# Fitting a nanobody to a transthyretin-like domain

A tryptophan in a loop near the target's C-terminus offers a broad aromatic face, beside strands bearing histidines and arginines. The target is a transthyretin/hydroxyisourate hydrolase domain-containing protein from Pseudomonadota.

Target sequence: MPIISSHILDSVNGCHAAGIRVACSRLQPSGDREKVTDTQADESGRITITVDTTQDAQGTRYELVFFTREYFSQRPDNDHTKPTSPVNESVVHLDLSSVSERCHVPMMISPHSYSLWWSGGNH

Starting nanobody (VHH): EVQLQESGGGLVQAGGSLRLSCAASGSISSFAYMGWYRQAPGKQREVVAVILRSGATLYVDSVKGRFTISRDNAKNTVYLQMNSLKPEDTAVYYCNVDYGDPDRPEEWGKGTLVTVSS

All structures and binding effects here are inferred by computation, not observed. Numbering is sequential along each chain, without an antibody scheme. Substitutions are always in the binder, and each variant is built on and compared with the template, the best design so far.

## 1. D101E

D101 in CDR3 forms a salt bridge with target R102. Does D101E help or hurt?

It is predicted to hurt. Glutamate keeps the bridge, but binder P102 loses contact with target S5, so the longer side chain may displace the loop. The starting design remains the template.

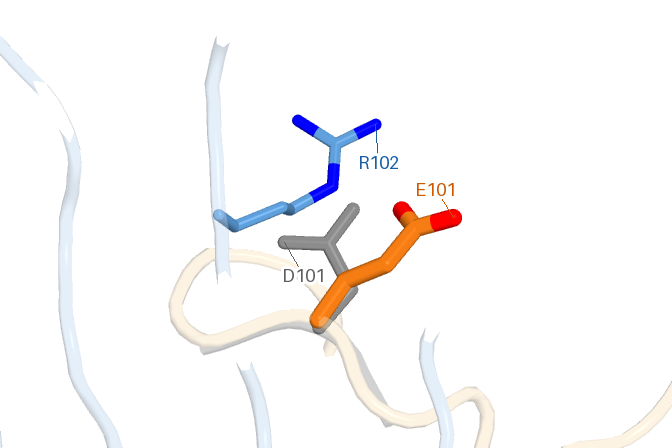
D101E beside target R102, with the old side chain gray, the new one orange and the target blue. These views use one predicted model apiece and draw its polar contacts as dashes; the text counts only contacts that most of the models share.

## 2. P105L

P105 in CDR3 has no lasting target contact. How does P105L alter recognition?

Predicted recognition improves, and this becomes the template. Leucine rests against target R46. Binder A32 and Y37 gain hydrogen bonds to target W117 and H16 respectively, while Y33 trades target H104 and P106 for L9. Added packing or a freer backbone may help the binder settle in this context.

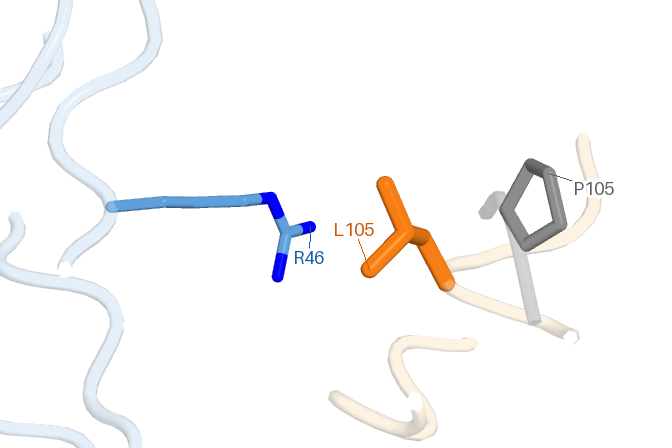
P105L beside target R46.

## 3. Y33F/D98E

Y33 in CDR1 hydrogen-bonds to target H7 and touches L9 and W117. D98 in CDR3 bonds to target H7, H104 and R46. Is Y33F/D98E going to bind worse?

No, it is predicted to bind better, and both substitutions carry forward. F33 gives up the hydrogen bond but adds target P106 to its nonpolar contacts. E98 keeps aspartate's bonds and also lies against H7. Closer packing at either position could explain the gain.

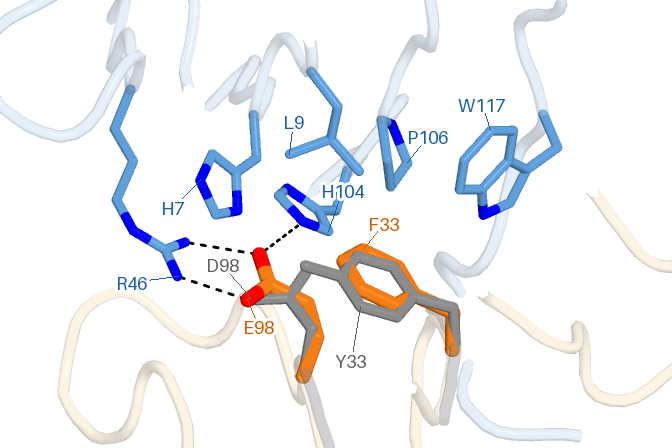
Y33F/D98E among target H7, L9, R46, H104, P106 and W117.

## 4. I28L/S30N/Y99W/D101S

In CDR1, I28 makes no lasting contact and S30 grazes target R102 and N122. In CDR3, Y99 grazes target R102 and H104, and D101 pairs with R102. True or false: I28L/S30N/Y99W/D101S would outperform the template.

True, by prediction, and it becomes the template. The new residues touch the target lightly at most, and the salt bridge disappears, though binder R53 now lies against target H123. These contacts do not readily explain the gain.

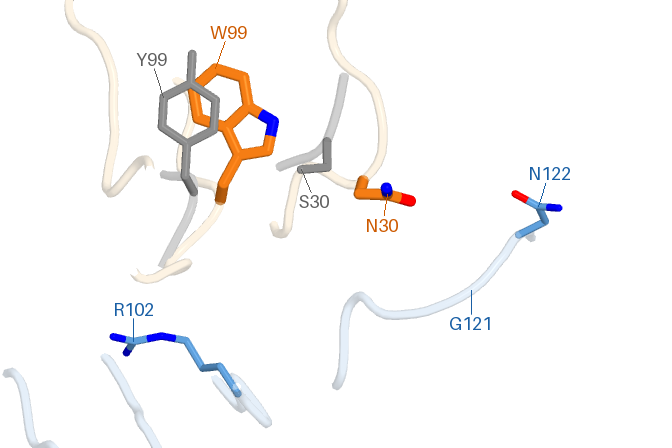
S30N and Y99W with target R102, G121 and N122.

## 5. L52I/G100A/S101R/L105P

L52 in CDR2 touches target W117. In CDR3, G100 has a backbone hydrogen bond to target R102, S101 brushes that arginine, and L105 meets target R46. Does L52I/G100A/S101R/L105P help or hurt?

Neither, in the prediction, so the template stays. I52 keeps W117, but the G100 bond and L105 contact vanish, and R101 brings positive charge near R102. New contacts from binder Y37 to target H16 may compensate.

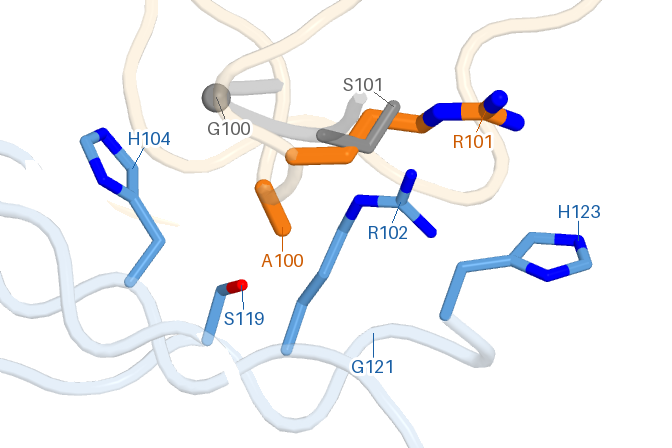
G100A and S101R with target R102, H104, S119, G121 and H123.

## 6. L52V/R53S/P102W/E106D

L52 touches target W117, and neighbouring R53 hydrogen-bonds to the target's tail at S119, G121 and H123. In CDR3, P102 skims target R102 and E106 pairs with target R46. How does L52V/R53S/P102W/E106D alter recognition?

Modelled recognition worsens. V52 and D106 keep their partners and W102 gains a backbone bond to R102, but S53 only brushes S119. Losing hold of the tail is a plausible cause, though not an isolated one.

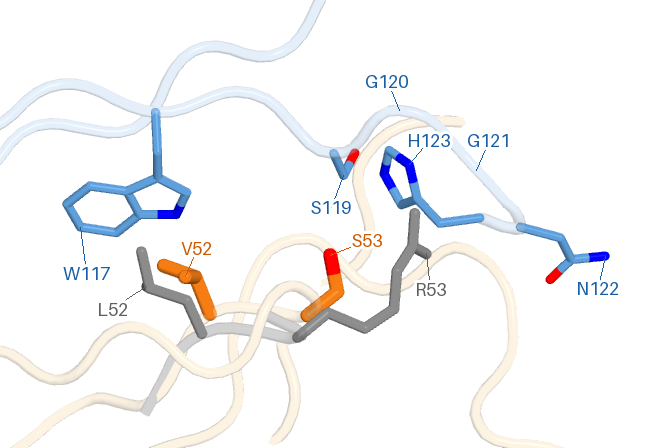
L52V and R53S with target W117 and S119 through H123.

## 7. V50T/L58F

In CDR2, V50 touches target M108, while L58 lies against M108, S115 and W117. Is V50T/L58F going to bind worse?

Yes, far worse by prediction. The binder shifts: T50 bonds to target H16, and F58 leaves S115 and W117 for L9, D10, G14 and C15. Binder A32 and V47 lose their backbone bonds. Added polarity and bulk probably fit this nonpolar patch poorly.

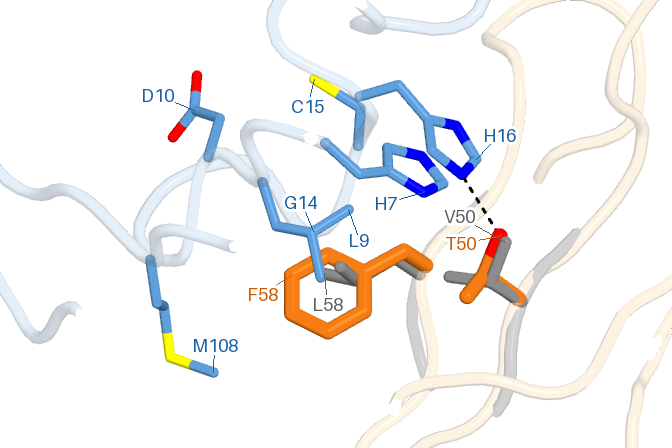
V50T/L58F near target L9, G14, H16 and M108, with the old binder laid onto the new pose.

## 8. L52F

L52 rests on target W117. True or false: L52F would outperform the template.

False, it is expected to fall far short. Phenylalanine still meets W117, but binder A32 loses its bond to that tryptophan and R53 no longer lies against target H123. The ring probably needs more room than leucine, disturbing its neighbours.

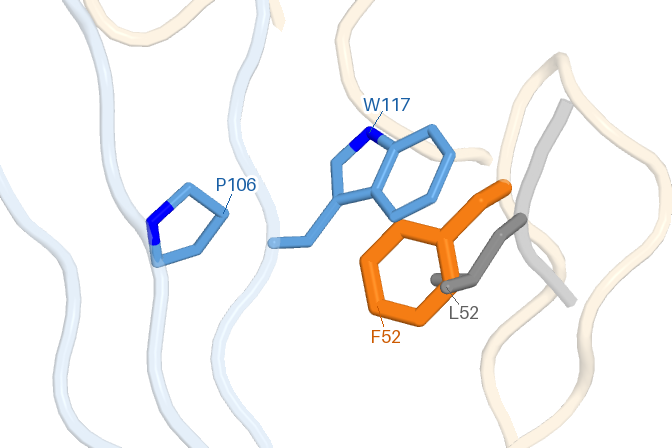
L52F beside target P106 and W117.

## 9. L52Y

Tyrosine brings both a ring and a hydroxyl to the place where L52 meets target W117. Does L52Y help or hurt?

It hurts predicted binding greatly. Y52 touches W117 and the A32 bond survives, yet R53 again loses its packing with target H123. Ring bulk is the likely shared problem.

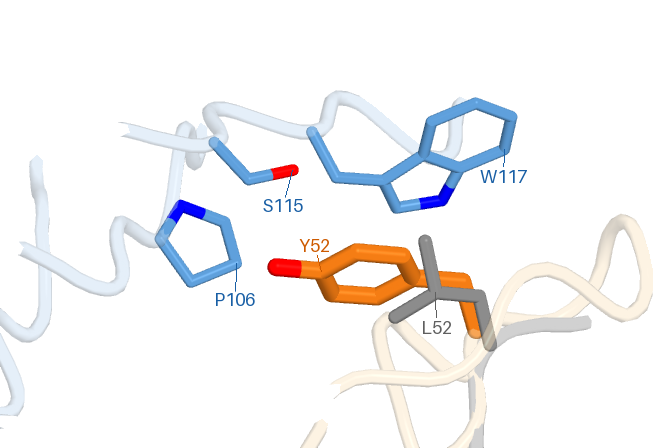
L52Y beside target P106, S115 and W117.

## 10. A32L/G100R/L105M/E106K

A32 in CDR1 and G100 make backbone bonds to target W117 and R102 respectively, while L105 and E106 engage target R46. How does A32L/G100R/L105M/E106K alter recognition?

Predicted recognition worsens sharply, and no reliable arrangement of the complex emerges. Crowding at two small residues, or new positive charges facing the target's arginines, could be responsible.

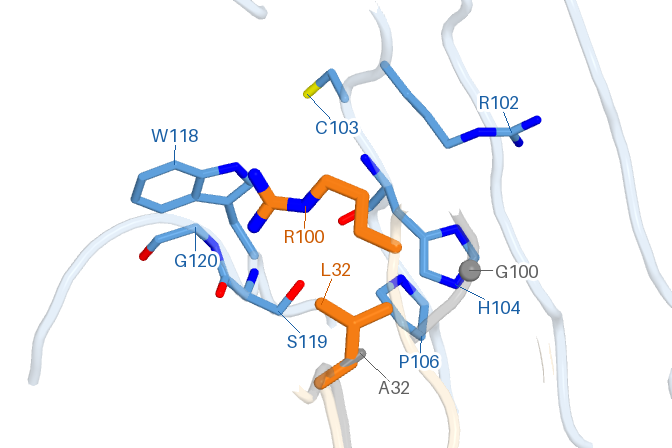
A32L and G100R laid onto the template's pose, near target R102, H104, P106 and S119.

## 11. L52F/R53L/E98D/G100N

L52 meets target W117, R53 holds the target's tail, E98 bonds to target H7, H104 and R46, and G100 bonds to target R102. Is L52F/R53L/E98D/G100N going to bind worse?

Yes, computed binding is much worse. D98 preserves its contacts and N100 adds target H104 and S119, but L53 releases the tail. L52F, damaging alone, may be enough to explain the drop.

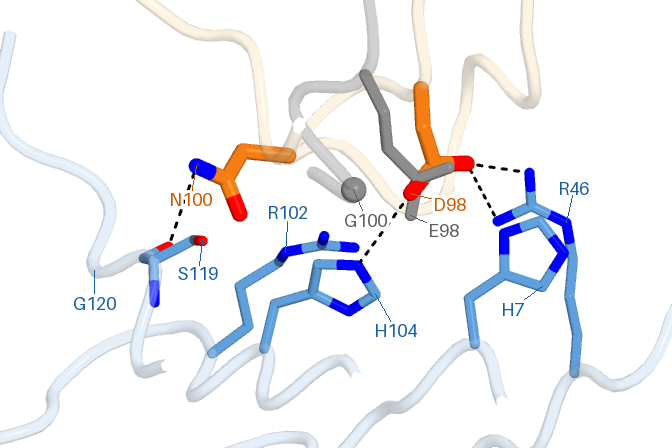
E98D and G100N with target H7, R46, R102, H104, S119 and G120.

## 12. R53K

R53 hydrogen-bonds to the target backbone at S119 and G121, and both bonds to and lies against H123. True or false: R53K would outperform the template.

False, the two are predicted to tie, and arginine stays. Lysine keeps only the packing with H123, suggesting that a long, positive side chain matters more than those particular hydrogen bonds.

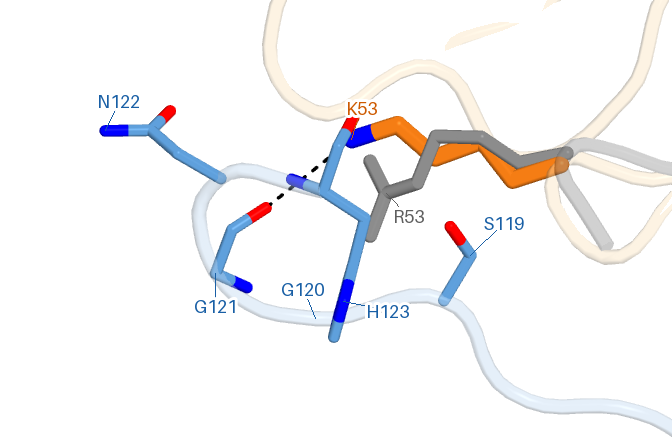
R53K beside target S119 through H123.

## 13. A32R/R53S/L58Y/Y59S

A32 bonds to target W117 and R53 to the tail. L58 touches target M108, S115 and W117, and neighbouring Y59 grazes S11 and M108. Does A32R/R53S/L58Y/Y59S help or hurt?

It hurts badly in the model. Y58 keeps leucine's partners, and R32 and S53 both bond to target S119, but the W117 bond and the hold on H123 are gone. Those losses may outweigh the new bonds.

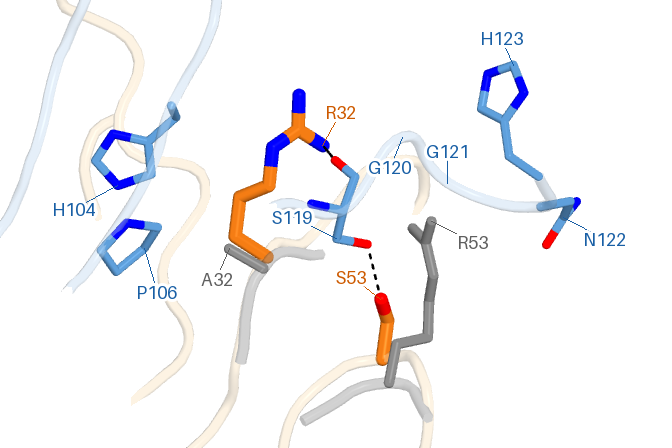
A32R and R53S with target H104, P106 and S119 through H123.

## 14. F33L/L52K

F33 covers target L9, P106 and W117, sharing the tryptophan with L52. How does F33L/L52K alter recognition?

Computed recognition deteriorates greatly. L33 no longer reaches L9, while K52 keeps W117 and bonds to target S115. A smaller side chain may leave a gap, and a charge beside this nonpolar surface is probably costly.

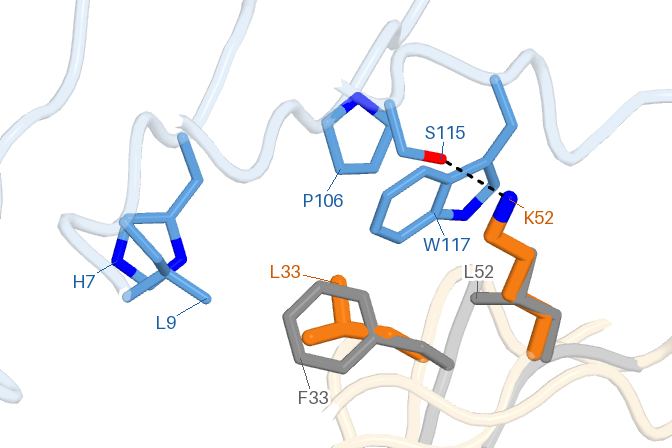
F33L/L52K with target H7, L9, P106, S115 and W117.

## 15. N30L/R53H/W99L/G100W

N30 brushes the target's tail, R53 bonds to it, W99 grazes target H104, and G100 bonds to target R102. Is N30L/R53H/W99L/G100W going to bind worse?

Yes, far worse in the model. L30 and L99 make no lasting contact, and H53 only skims the tail. W100 presses against target H104, S119 and G120, while A32's bond moves from target W117 to S119. The bulky ring may displace an already loosened tail.

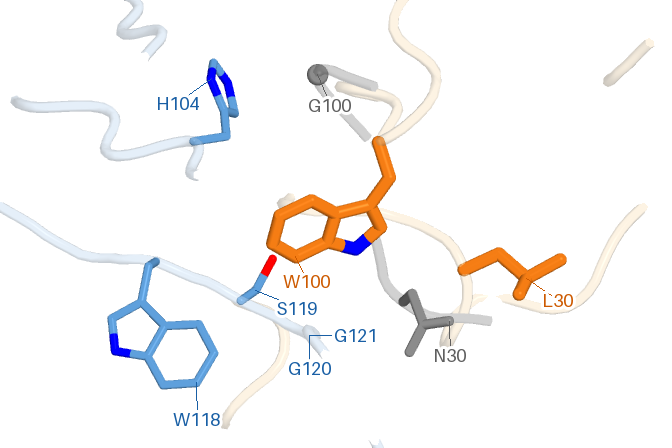
N30L and G100W with target H104 and W118 through G121.

## 16. N30D/F33V/P102Q/L105W

N30 lightly touches the target's tail and P102 skims target R102. F33 covers target L9, P106 and W117, and L105 meets target R46. True or false: N30D/F33V/P102Q/L105W would outperform the template.

False, it is predicted to underperform severely, with no dependable placement on the target. Valine may be too small to replace the ring, or tryptophan too large beside R46, but the effects cannot be separated.

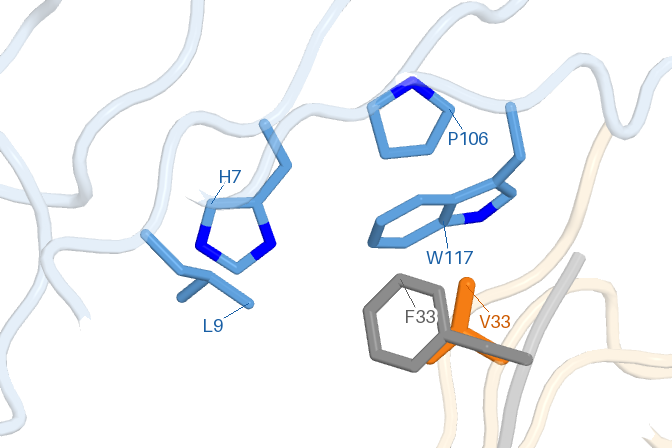
F33V with target H7, L9, P106 and W117.

## 17. F33Y

F33 lies against target L9, P106 and W117. Does restoring tyrosine with F33Y help or hurt?

Neither, as computed, so phenylalanine stays. Y33 regains the hydrogen bond to target H7 and loses L9. Either ring seems to serve, hinting that D98E supplies the gain in variant 3, although the background differs.

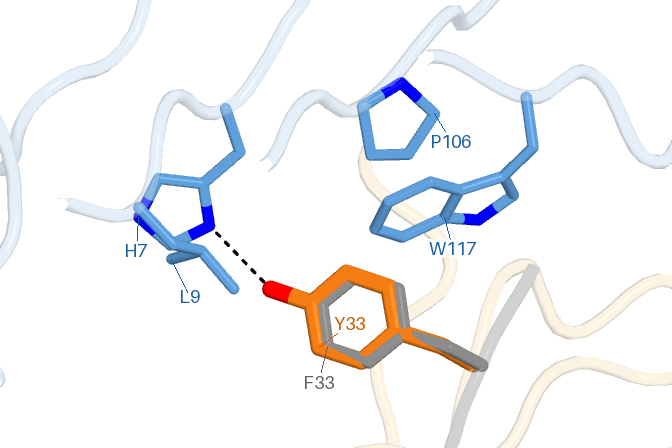
F33Y with target H7, L9, P106 and W117.

## 18. F31L/Y59R/G100P/S101I

F31 in CDR1 grazes target S119, and Y59 grazes target S11 and M108. G100 bonds to target R102, which S101 brushes. How does F31L/Y59R/G100P/S101I alter recognition?

Predicted recognition becomes far worse. R59 and I101 remain marginal, and L31 gains a backbone bond to S119. P100 touches target H104 but loses the R102 bond, and R53 loses its packing with target H123. Proline's rigid backbone, lacking an amide hydrogen, may contribute.

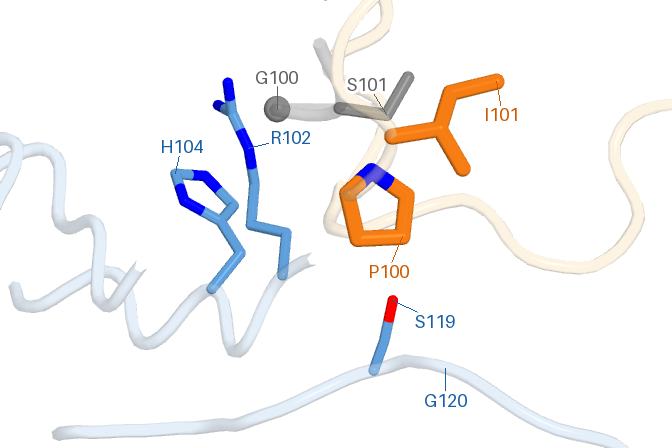
G100P and S101I with target R102, H104, S119 and G120.

## What the target wants

The best design is variant 4, carrying I28L/S30N/Y33F/D98E/Y99W/D101S/P105L. It is predicted to bind far better than the start, with a confidently modelled interface.

Final sequence: EVQLQESGGGLVQAGGSLRLSCAASGSLSNFAFMGWYRQAPGKQREVVAVILRSGATLYVDSVKGRFTISRDNAKNTVYLQMNSLKPEDTAVYYCNVEWGSPDRLEEWGKGTLVTVSS

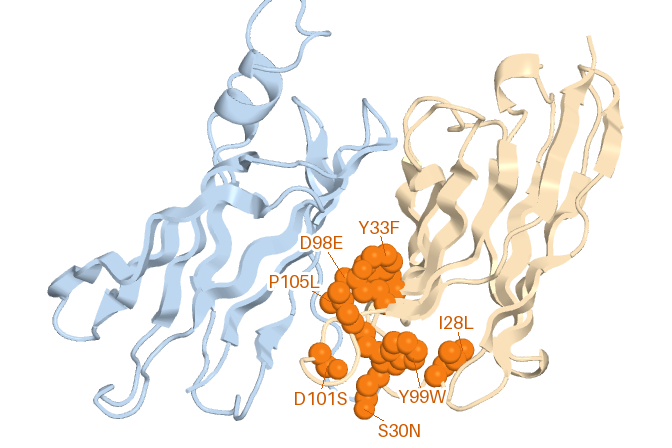
The final complex, with the target pale blue, the binder pale orange and the substituted side chains as orange spheres.

The predictions favor a snug nonpolar surface around target W117 and M108: phenylalanine or tyrosine at binder position 33, leucine or perhaps isoleucine at 52, and V50 and L58 alongside. Target R46 suits acids at binder 98 and 106, with E98 also engaging target H7 and H104, and leucine at 105 can add packing. The target's tail suits arginine or lysine at 53.

Backbone hydrogen bonds complete the interface, joining binder A32, V47, D61 and G100 to target W117, G14, S11 and R102 respectively. A salt bridge to R102 appears optional.

The clearest thing to avoid is an aromatic ring at 52. Combined substitutions also argue, less directly, against bulk at 32, bulk or proline at 100, rings at 58, smaller side chains at 33 or 53, and positive charge at 52 or 106.